Mutating a minibinder against a bacterial NifU family protein

The target is a bacterial SUF system NifU family Fe-S cluster assembly protein.

Target sequence: MPELSDIYSEVILEHNRHPRNRGRVESPTHESHCDNPTCGDTIDLSLRVKDGRIEDVKFLGEGCAISQASASIMTQMIKGMSVEDAETLEAEFRRMLLEENYQPDAAMLGDLIALQGVKKLHARVKCAVCAWHALDAALSGAATVSTEEK

Starting binder sequence: DDDDEAEAKKELAALLYLLDYLFDDPREASRVEREYMKAYKEADSPDEIAAVVRKFREELHEKFPDHPAAKEFFDN

Computed backbone of the complex, before any changes:
């Protein structure tokens, strides 16, 4: 058996119990919805972007502990970032989960490191990226995306 | 107490991890996970958290008493 406590860590459980930025942004400039049909996760994301910066971001939805924690951590980290910095963070997070021998930049990723163990549960990787798919869709002007889409 | 809560959270983490091995259908594993997580989040004290986690262990052990993925876990 793999080490069982490394994936559902205290960081993951705490973000499920006390999600950050749960809600809907007032007067959002960007919105999206992502579903992950493999696990039945949904994430509704709303943002206010002004002068290339994410002034506010919030999420709603339902799903597994991994998808909800990923959304909570994502919104906590990207609030106040430029869009470009948020995209750089996303690229690093996706590399951590998807590339086999990649050593992630822990200083950049912060609490997102808590999701590193998810790569051991291949079916759960889609749970971890659902909120980030919603971010991509919102910033590109798409209304809805699925973890089964490109 | 606090030691009981920390131990319960470690057991919760293990039970949540095992769901993907116990259930063939990831949708069913996720449904059960969401049920357990809902109970965990609604528990208001360390004693309630410990009780919720003990219930999860008992329910999974009863449903999968001899499943090879978890037999050592439940037998200990």
């Amino acid at each position: 058996m793999p080490e069982l406590s490394d994936i559902y860590s205290e960081v993951i459980l705490e973000h499920n119990r006390h999600p950050r930025n749960r809600g809907r942004v007032e007067s959002p400039t960007h919105e999206s919805h992502c579903d992950n049909p493999t696990c039945g996760d949904t994430i509704d994301l709303s943002l206010r972007v002004k002068d290339g910066r994410i002034e506010d971001v919030k999420f709603l939805g339902e799903g597994c502990a991994i998808s909800q924690a990923s959304a909570s951590i994502m919104t906590q980290m990207i609030k106040g970032m430029s869009v470009e910095d948020a995209e750089t963070l996303e690229a690093e997070f996706r590399r951590m989960l998807l590339e086999e021998n990649y050593q992630p930049d822990a200083a950049m990723l912060g609490d997102l490191i808590a999701l590193q163990g998810v790569k051991k549960l291949h079916a759960r990787v889609k749970c971890a990226v659902c909120a980030w798919h919603a971010l991509d869709a919102a910033l590109s002007g798409a209304a809805t995306v699925s973890t089964e889409e490109k | 107490d606090d030691d009981d809560e920390a131990e319960a959270k470690k057991e919760l983490a293990a039970l949540l991890y095992l769901l993907d091995y116990l259930f063939d259908d990831p949708r069913e594993a996720s449904r059960v996970e969401r049920e357990y997580m809902k109970a965990y989040k609604e528990a208001d004290s360390p004693d309630e958290i410990a009780a919720v986690v003990r219930k999860f262990r008992e329910e999974l052990h009863e449903k999968f008493p001899d499943h090879p993925a978890a037999k050592e876990f439940f037998d200990n």

All complexes described here are computed models, and the binding outcomes drawn from them are predictions, not measurements.

1. The first mutant is p.Leu12Phe/p.Tyr40Leu. Binder Leu12 in helix 1 and Tyr40 in helix 2 both rest on target Leu13, and Tyr40 also packs against target Arg17 and makes a backbone hydrogen bond to it. The mutant is predicted to bind much more weakly than the starting design, which remains the running best. Leu40 keeps Arg17 but loses Leu13, and binder Lys9 now lies near the like-charged Arg17. Lost packing and repulsion may both contribute.

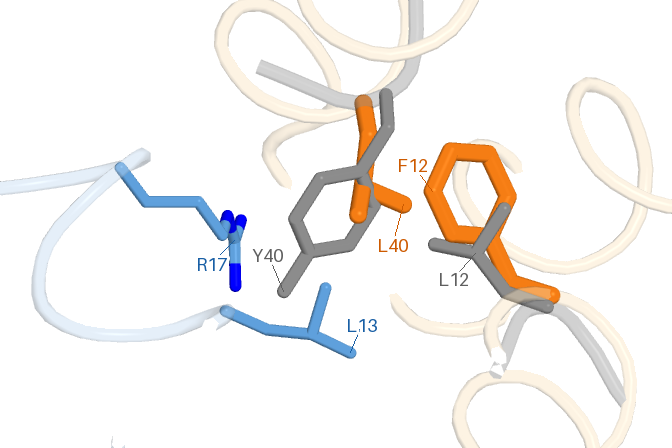
Mutations p.Leu12Phe/p.Tyr40Leu near target Leu13 and Arg17, with old side chains gray, new ones orange and target residues blue. Here and below, any dashes link polar atoms that lie close in one sampled model; the text counts only contacts that most of the models share.

2. In p.Leu12Phe/p.Glu33Arg, the Leu12 mutation joins one in helix 2, where Glu33 packs on target Cys64, hydrogen-bonds to the Ala65 backbone and forms a salt bridge with Arg124. The predicted effect is strongly negative, and no reliable binding pose emerges. Putting a positive charge beside target Arg124 is a plausible cause, though Phe12 may share the blame.

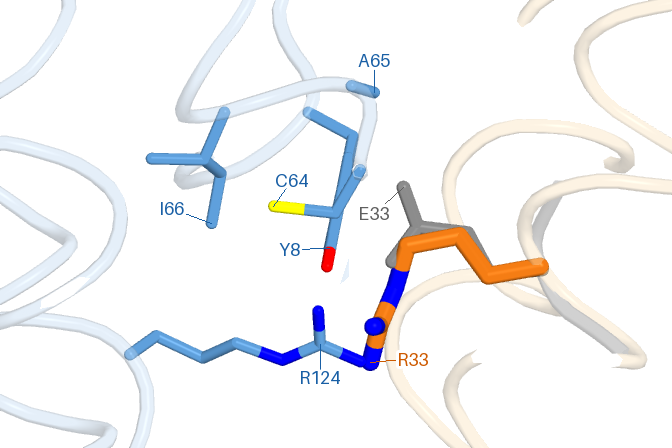
Mutation p.Glu33Arg, overlaid on the earlier pose, with target Cys64, Ala65 and Arg124.

3. Mutant p.Leu16Tyr/p.Tyr40Trp enlarges binder Leu16, which touches target Tyr8 from helix 1, and Tyr40, which spans target Leu13 and Arg17. It is expected to reduce affinity. Both new rings keep the old contacts and Tyr16 adds Leu13, but binder Tyr17 loses Tyr8 and binder Met37 loses Leu13. The extra bulk seems to displace neighboring side chains.

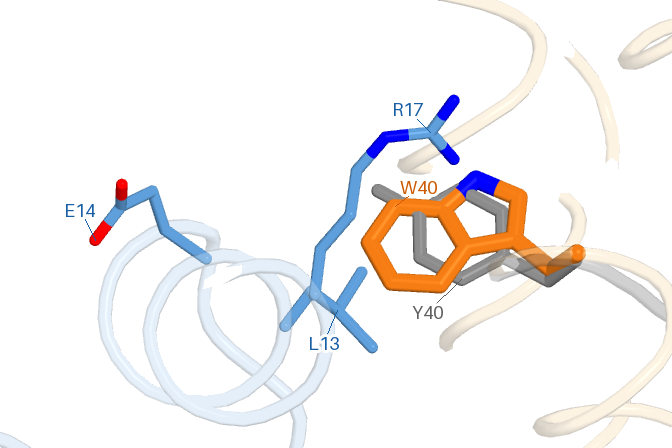
Mutation p.Tyr40Trp beside target Leu13, Glu14 and Arg17.

4. Next comes p.Leu16Met/p.Ser30Arg/p.Glu33Tyr. Besides Leu16 on target Tyr8 and Glu33 at target Arg124, it alters helix 2's Ser30, which packs on target Cys39 and hydrogen-bonds to its backbone. Much weaker binding is predicted, with the binder's placement uncertain. Two large side chains may fit poorly against the target's cysteine-bearing loops.

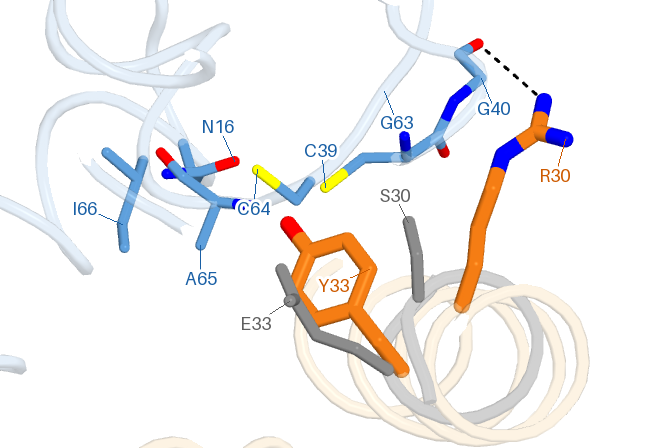
Mutations p.Ser30Arg/p.Glu33Tyr with target Cys39, Gly40, Cys64 and Ala65.

5. With p.Leu16Ile/p.Pro26Lys, the binder residues that contact target Tyr8 and Thr38, respectively, are replaced. This mutant is predicted to bind more weakly. Both contacts survive, while binder Ala13 leaves target Ser5 and binder Tyr21 leaves target Leu121. Helix 1 may shift slightly, but the contacts offer no firm explanation.

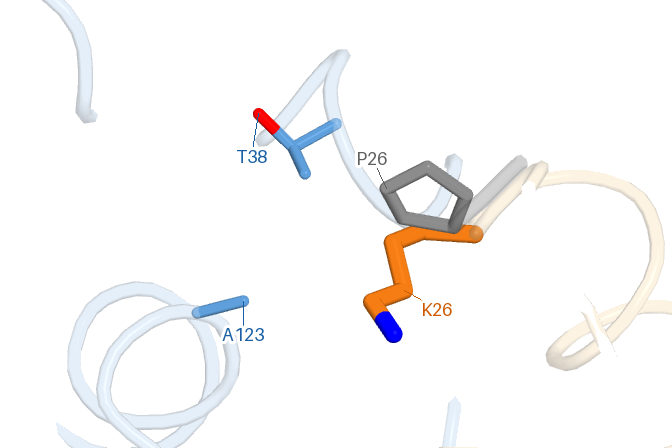
Mutation p.Pro26Lys near target Thr38 and Ala123.

6. Mutant p.Ser30Ile/p.Glu33Arg replaces the side chains that hydrogen-bond to the target backbone at Cys39 and Ala65. A large drop in affinity is expected, and the model cannot settle on a pose. Isoleucine has no hydroxyl to offer, and arginine again reverses the charge facing target Arg124, so either could be responsible.

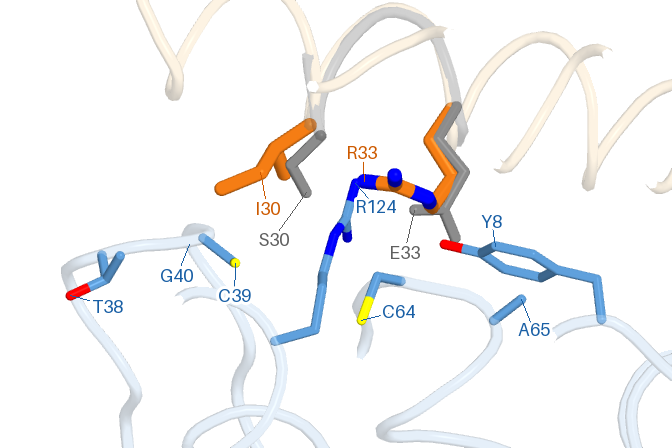
Mutations p.Ser30Ile/p.Glu33Arg, overlaid on the earlier pose, with target Cys39, Ala65 and Arg124.

7. In p.Ala29Lys/p.Tyr40Gln, both mutations fall in helix 2, where Ala29 only grazes target Arg124 and Tyr40 covers target Leu13 and Arg17. The predicted effect is strongly negative, with no trustworthy complex. Lysine could be repelled by Arg124, and glutamine lacks the ring's broad packing surface.

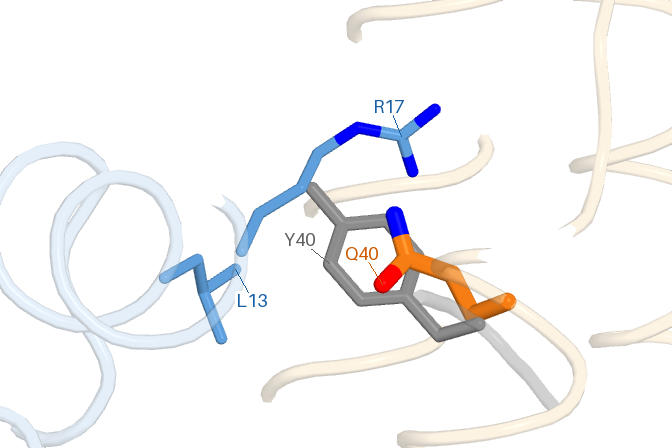
Mutation p.Tyr40Gln with target Leu13 and Arg17.

8. Mutant p.Leu16Ile/p.Glu33Ala reshapes the side chain on target Tyr8 and truncates the one reaching target Cys64, Ala65 and Arg124. It is predicted to bind far more weakly and lacks a dependable pose. Ile16 still allowed a pose in mutant 5, which casts suspicion on alanine, a residue with neither glutamate's charge nor its reach.

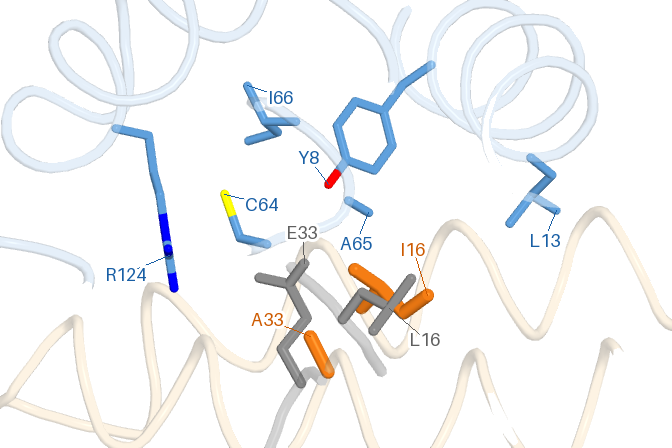
Mutations p.Leu16Ile/p.Glu33Ala among target Tyr8, Leu13, Cys64, Ala65 and Arg124.

9. Mutant p.Ser30Gln/p.Met37Trp alters Ser30, on target Cys39, and Met37, which extends from helix 2 to target Leu13, Asn16 and Ala65. This pair is expected to reduce affinity sharply, and the binding mode is left unresolved. Both replacements are larger, and rigid tryptophan may not fit where flexible methionine does.

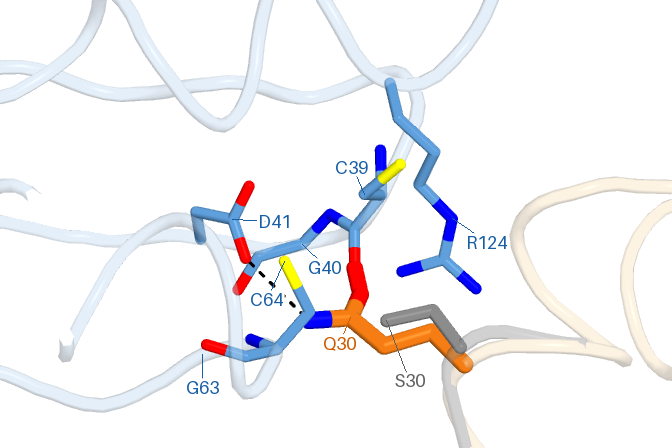
Mutation p.Ser30Gln with target Cys39, Gly40, Cys64 and Arg124.

10. Two binder loop residues change in p.Phe23Ser/p.Ala43Ser. Phe23 has no lasting target contact, while Ala43 hydrogen-bonds through its backbone to target Arg17. The mutant is predicted to bind more tightly and becomes the running best. Ser43 keeps that bond and Ser23 stays off the target. Elsewhere, binder Asp20 and Ser30 gain hydrogen bonds to target Tyr8 and Arg124, respectively, while packing on target Ser5 and Leu121 lessens. Any benefit appears indirect, perhaps through how the loops position the helices.

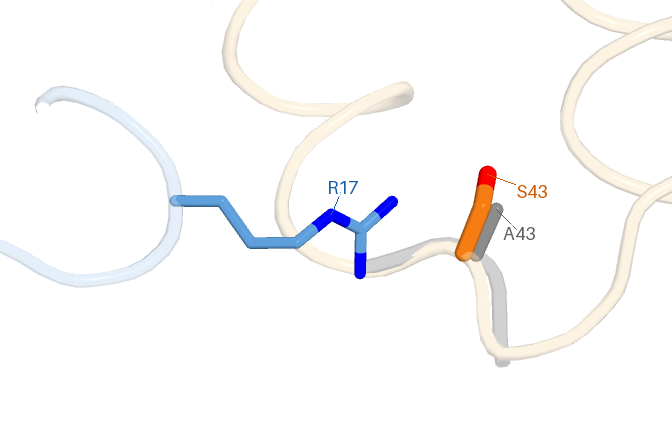
Mutation p.Ala43Ser beside target Arg17.

11. Built on mutant 10, p.Tyr21His/p.Arg34Leu replaces helix 1's Tyr21, now on target Pro2, and helix 2's Arg34, which packs on target Gly63 and hydrogen-bonds to the Gly40 backbone. The predicted effect is negative. His21 makes no persistent contact, and Leu34 merely brushes target Glu62 and Gly63. Both seem too short to do their predecessors' work, and leucine's side chain cannot hydrogen-bond.

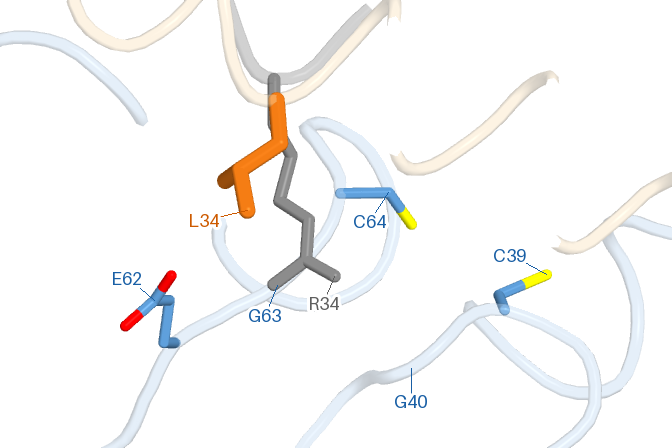
Mutation p.Arg34Leu near target Gly40, Glu62 and Gly63.

12. Mutant p.Ala14Val/p.Ser30Asp/p.Arg34Ala changes Ala14, which grazes target Leu4 from helix 1, Ser30, which touches target Cys39 and Arg124, and Arg34, at target Gly40 and Gly63. Binding is predicted to be much weaker. Val14 packs on Leu4 and Asp30 forms a salt bridge with Arg124, but Ala34 loses touch with the target, binder Pro26 leaves Thr38 and Ala123, and binder Lys41 leaves Arg17. The new contacts apparently cannot offset these losses along helix 2.

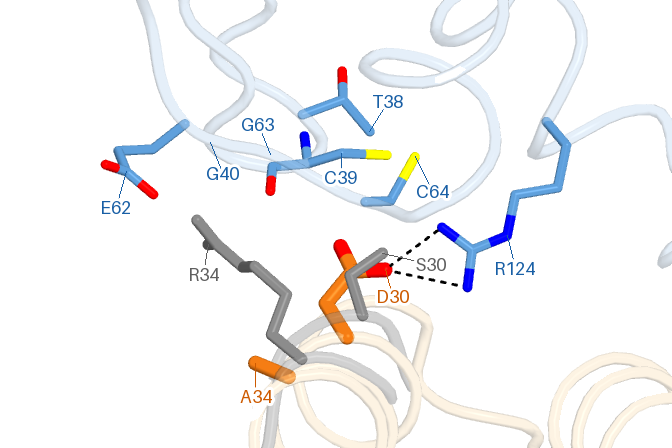
Mutations p.Ser30Asp/p.Arg34Ala with target Cys39, Gly40, Gly63 and Arg124.

13. In p.Leu12Gln/p.Glu33Leu, a polar residue replaces the leucine on target Leu13, and a nonpolar one replaces the glutamate at target Cys64, Ala65 and Arg124. The mutant is expected to reduce affinity. Gln12 still touches Leu13, though binder Lys9 and Tyr40 no longer do. Leu33 packs on target Tyr8, Cys64 and Ala65 without the polar bonds. Unlike the earlier replacements here, leucine leaves a defined pose, perhaps because it fills roughly the same space as glutamate.

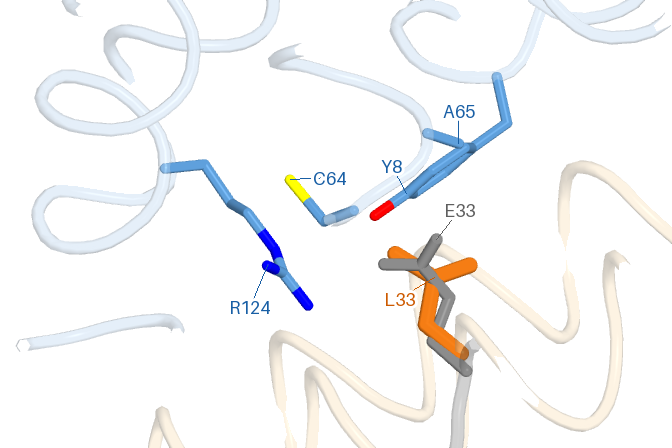
Mutation p.Glu33Leu among target Tyr8, Cys64, Ala65 and Arg124.

14. Mutant p.Ala13Gly/p.Tyr17Gly removes two side chains from helix 1. Ala13 touches target Tyr8, and Tyr17 packs on target Pro2, Leu4, Ile7, Tyr8 and Leu121. Tighter binding is predicted, making this the new running best. The glycines only skim the target, but binder Ala14 gains target Ser5, and binder Glu33 trades its Cys64 and Ala65 contacts for a hydrogen bond to target Tyr8. Less bulk may let the target's N-terminal helix settle differently, although the contacts do not clearly account for the gain.

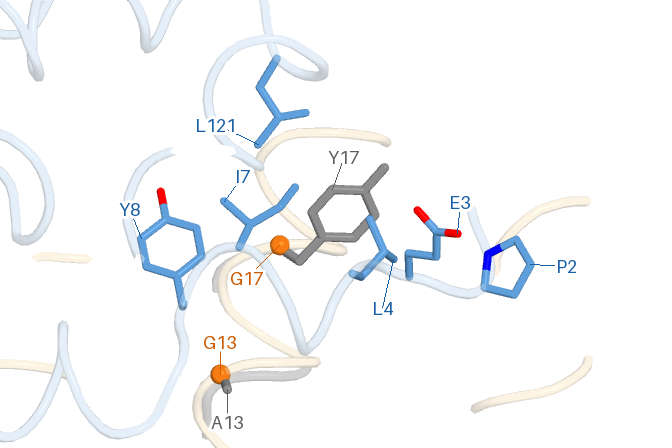
Mutations p.Ala13Gly/p.Tyr17Gly facing target Pro2, Leu4, Ile7, Tyr8 and Leu121.

15. Starting from mutant 14, p.Leu18Glu/p.Met37Ser replaces helix 1's Leu18, on target Leu4, and Met37, on target Leu13, Asn16 and Ala65. The predicted effect is large and negative. Glu18 still meets Leu4, but Ser37 hardly reaches the target. Binder Glu33 returns to Cys64 and Ala65 while losing its bonds to Tyr8 and Arg124. Serine probably leaves a gap, and a charge is a poor partner for Leu4.

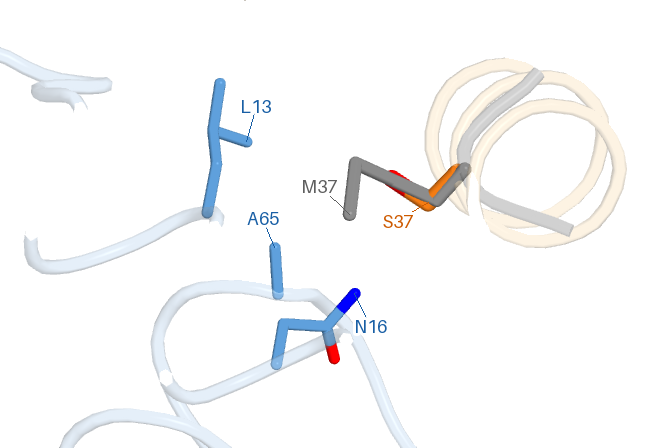
Mutation p.Met37Ser with target Leu13, Asn16 and Ala65.

16. Mutant p.Tyr40Phe/p.Ser43Ala/p.Val53Ala changes Tyr40, on target Leu13 and Arg17, Ser43, whose backbone bonds to Arg17, and Val53, which sits off the interface in helix 3. Predicted affinity is essentially unchanged, so mutant 14 stays the running best. Phe40 retains both packing contacts without the backbone hydrogen bond, and Ala43 keeps its own bond. Binder Glu5 gains a salt bridge to Arg17, while binder Lys9 comes unfavorably close to that arginine. The ring at position 40 seems to matter more than its hydroxyl.

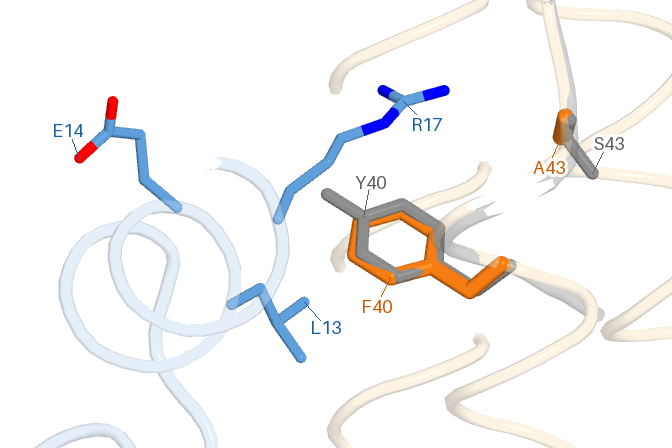
Mutations p.Tyr40Phe/p.Ser43Ala near target Leu13, Glu14 and Arg17.

17. Mutant p.Asp20Ala/p.Lys41Ile/p.Ala50Gly touches three helices. Asp20 in helix 1 hydrogen-bonds to target Tyr8, packs on Leu121 and forms a salt bridge with Arg124. Lys41 in helix 2 lies on target Asn16 and Arg17, and Ala50 in helix 3 has no stable contact. The combination is expected to enhance affinity and is carried forward as the running best. Ala20 keeps only Leu121, while Ile41 packs on Asn16 and makes a backbone hydrogen bond to Arg17. Binder Ser30 switches its hydrogen bond from Arg124 to the Cys39 backbone, and binder Glu33 regains Cys64 and Ala65. Removing a positive charge near Arg17 and reseating helix 2 may outweigh the lost salt bridge.

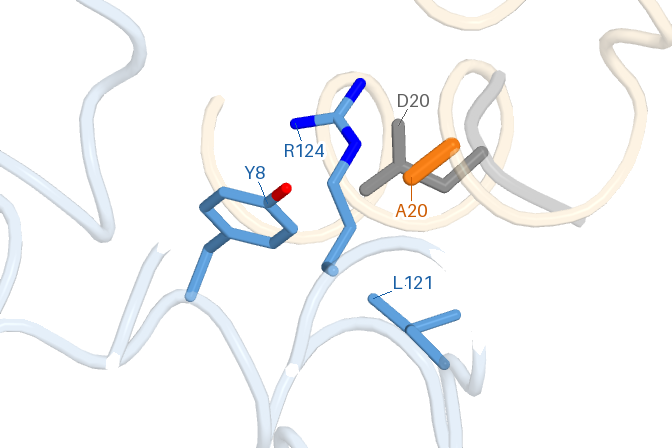
Mutation p.Asp20Ala with target Tyr8, Leu121 and Arg124.

18. In p.Gly13Thr/p.Ala29Ser/p.Glu33Arg, Gly13 skims target Leu4, Ser5 and Tyr8, Ala29 grazes target Arg124, and Glu33 engages target Cys64, Ala65 and Arg124. The mutant is predicted to bind far more weakly and has no credible pose. Every mutant carrying Arg33 behaves this way whatever accompanies it, which suggests that its charge or size is poorly tolerated beside Arg124.

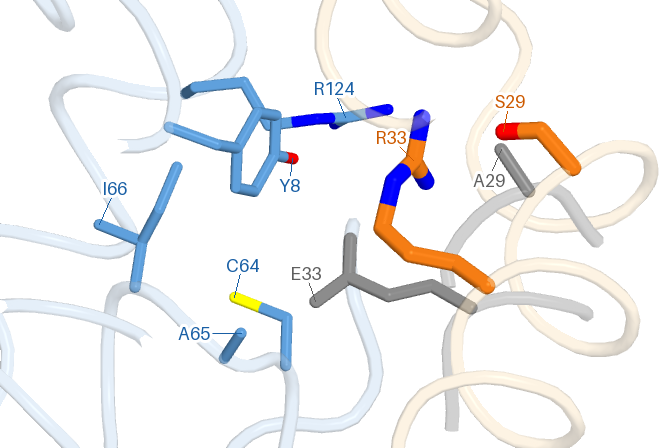
Mutations p.Ala29Ser/p.Glu33Arg with target Tyr8, Cys64, Ala65 and Arg124.

The best design overall is mutant 17, which carries p.Ala13Gly/p.Tyr17Gly/p.Asp20Ala/p.Phe23Ser/p.Lys41Ile/p.Ala43Ser/p.Ala50Gly. It is predicted to bind much more tightly than the starting design, and its interface is modeled with confidence.

Final binder sequence: DDDDEAEAKKELGALLGLLAYLSDDPREASRVEREYMKAYIESDSPDEIGAVVRKFREELHEKFPDHPAAKEFFDN

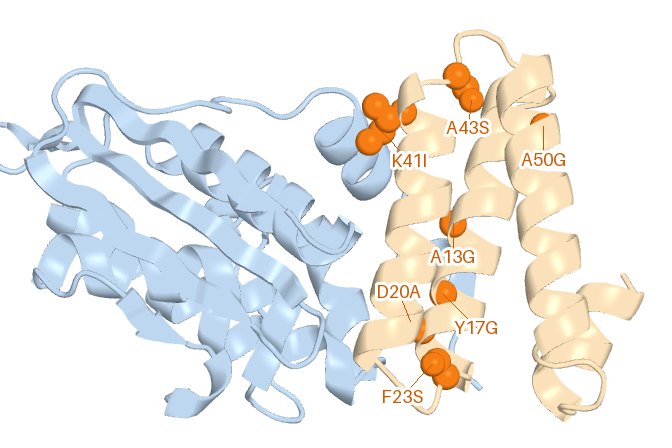
The final complex, with the target pale blue, the binder pale orange and side chains that differ from the start shown as orange spheres.

Since the mutations always come in groups, preferences at single positions are inferences. The predictions favor a binder whose helix 2 carries the core of the interface: a small Ser30 at the target's Cys39 backbone, Glu33 between target Ala65 and Arg124, a long Arg34 reaching target Gly63 and Cys64, and a flexible, hydrophobic Met37 against target Leu13, Asn16 and Ala65. Target Leu13 and Arg17 suit a tyrosine or phenylalanine at binder position 40, followed by an uncharged residue at 41 and backbone hydrogen bonds to Arg17.

On helix 1, the predictions favor small residues at 13, 17 and 20, with Leu12, Leu16, Leu18 and Tyr21 packing on target Leu13, Tyr8, Leu4 and the N-terminus, respectively. They disfavor positive charge facing target Arg124, bulky residues at binder position 30, tryptophan at 37 or 40, and shortened side chains at 33, 34 or 37.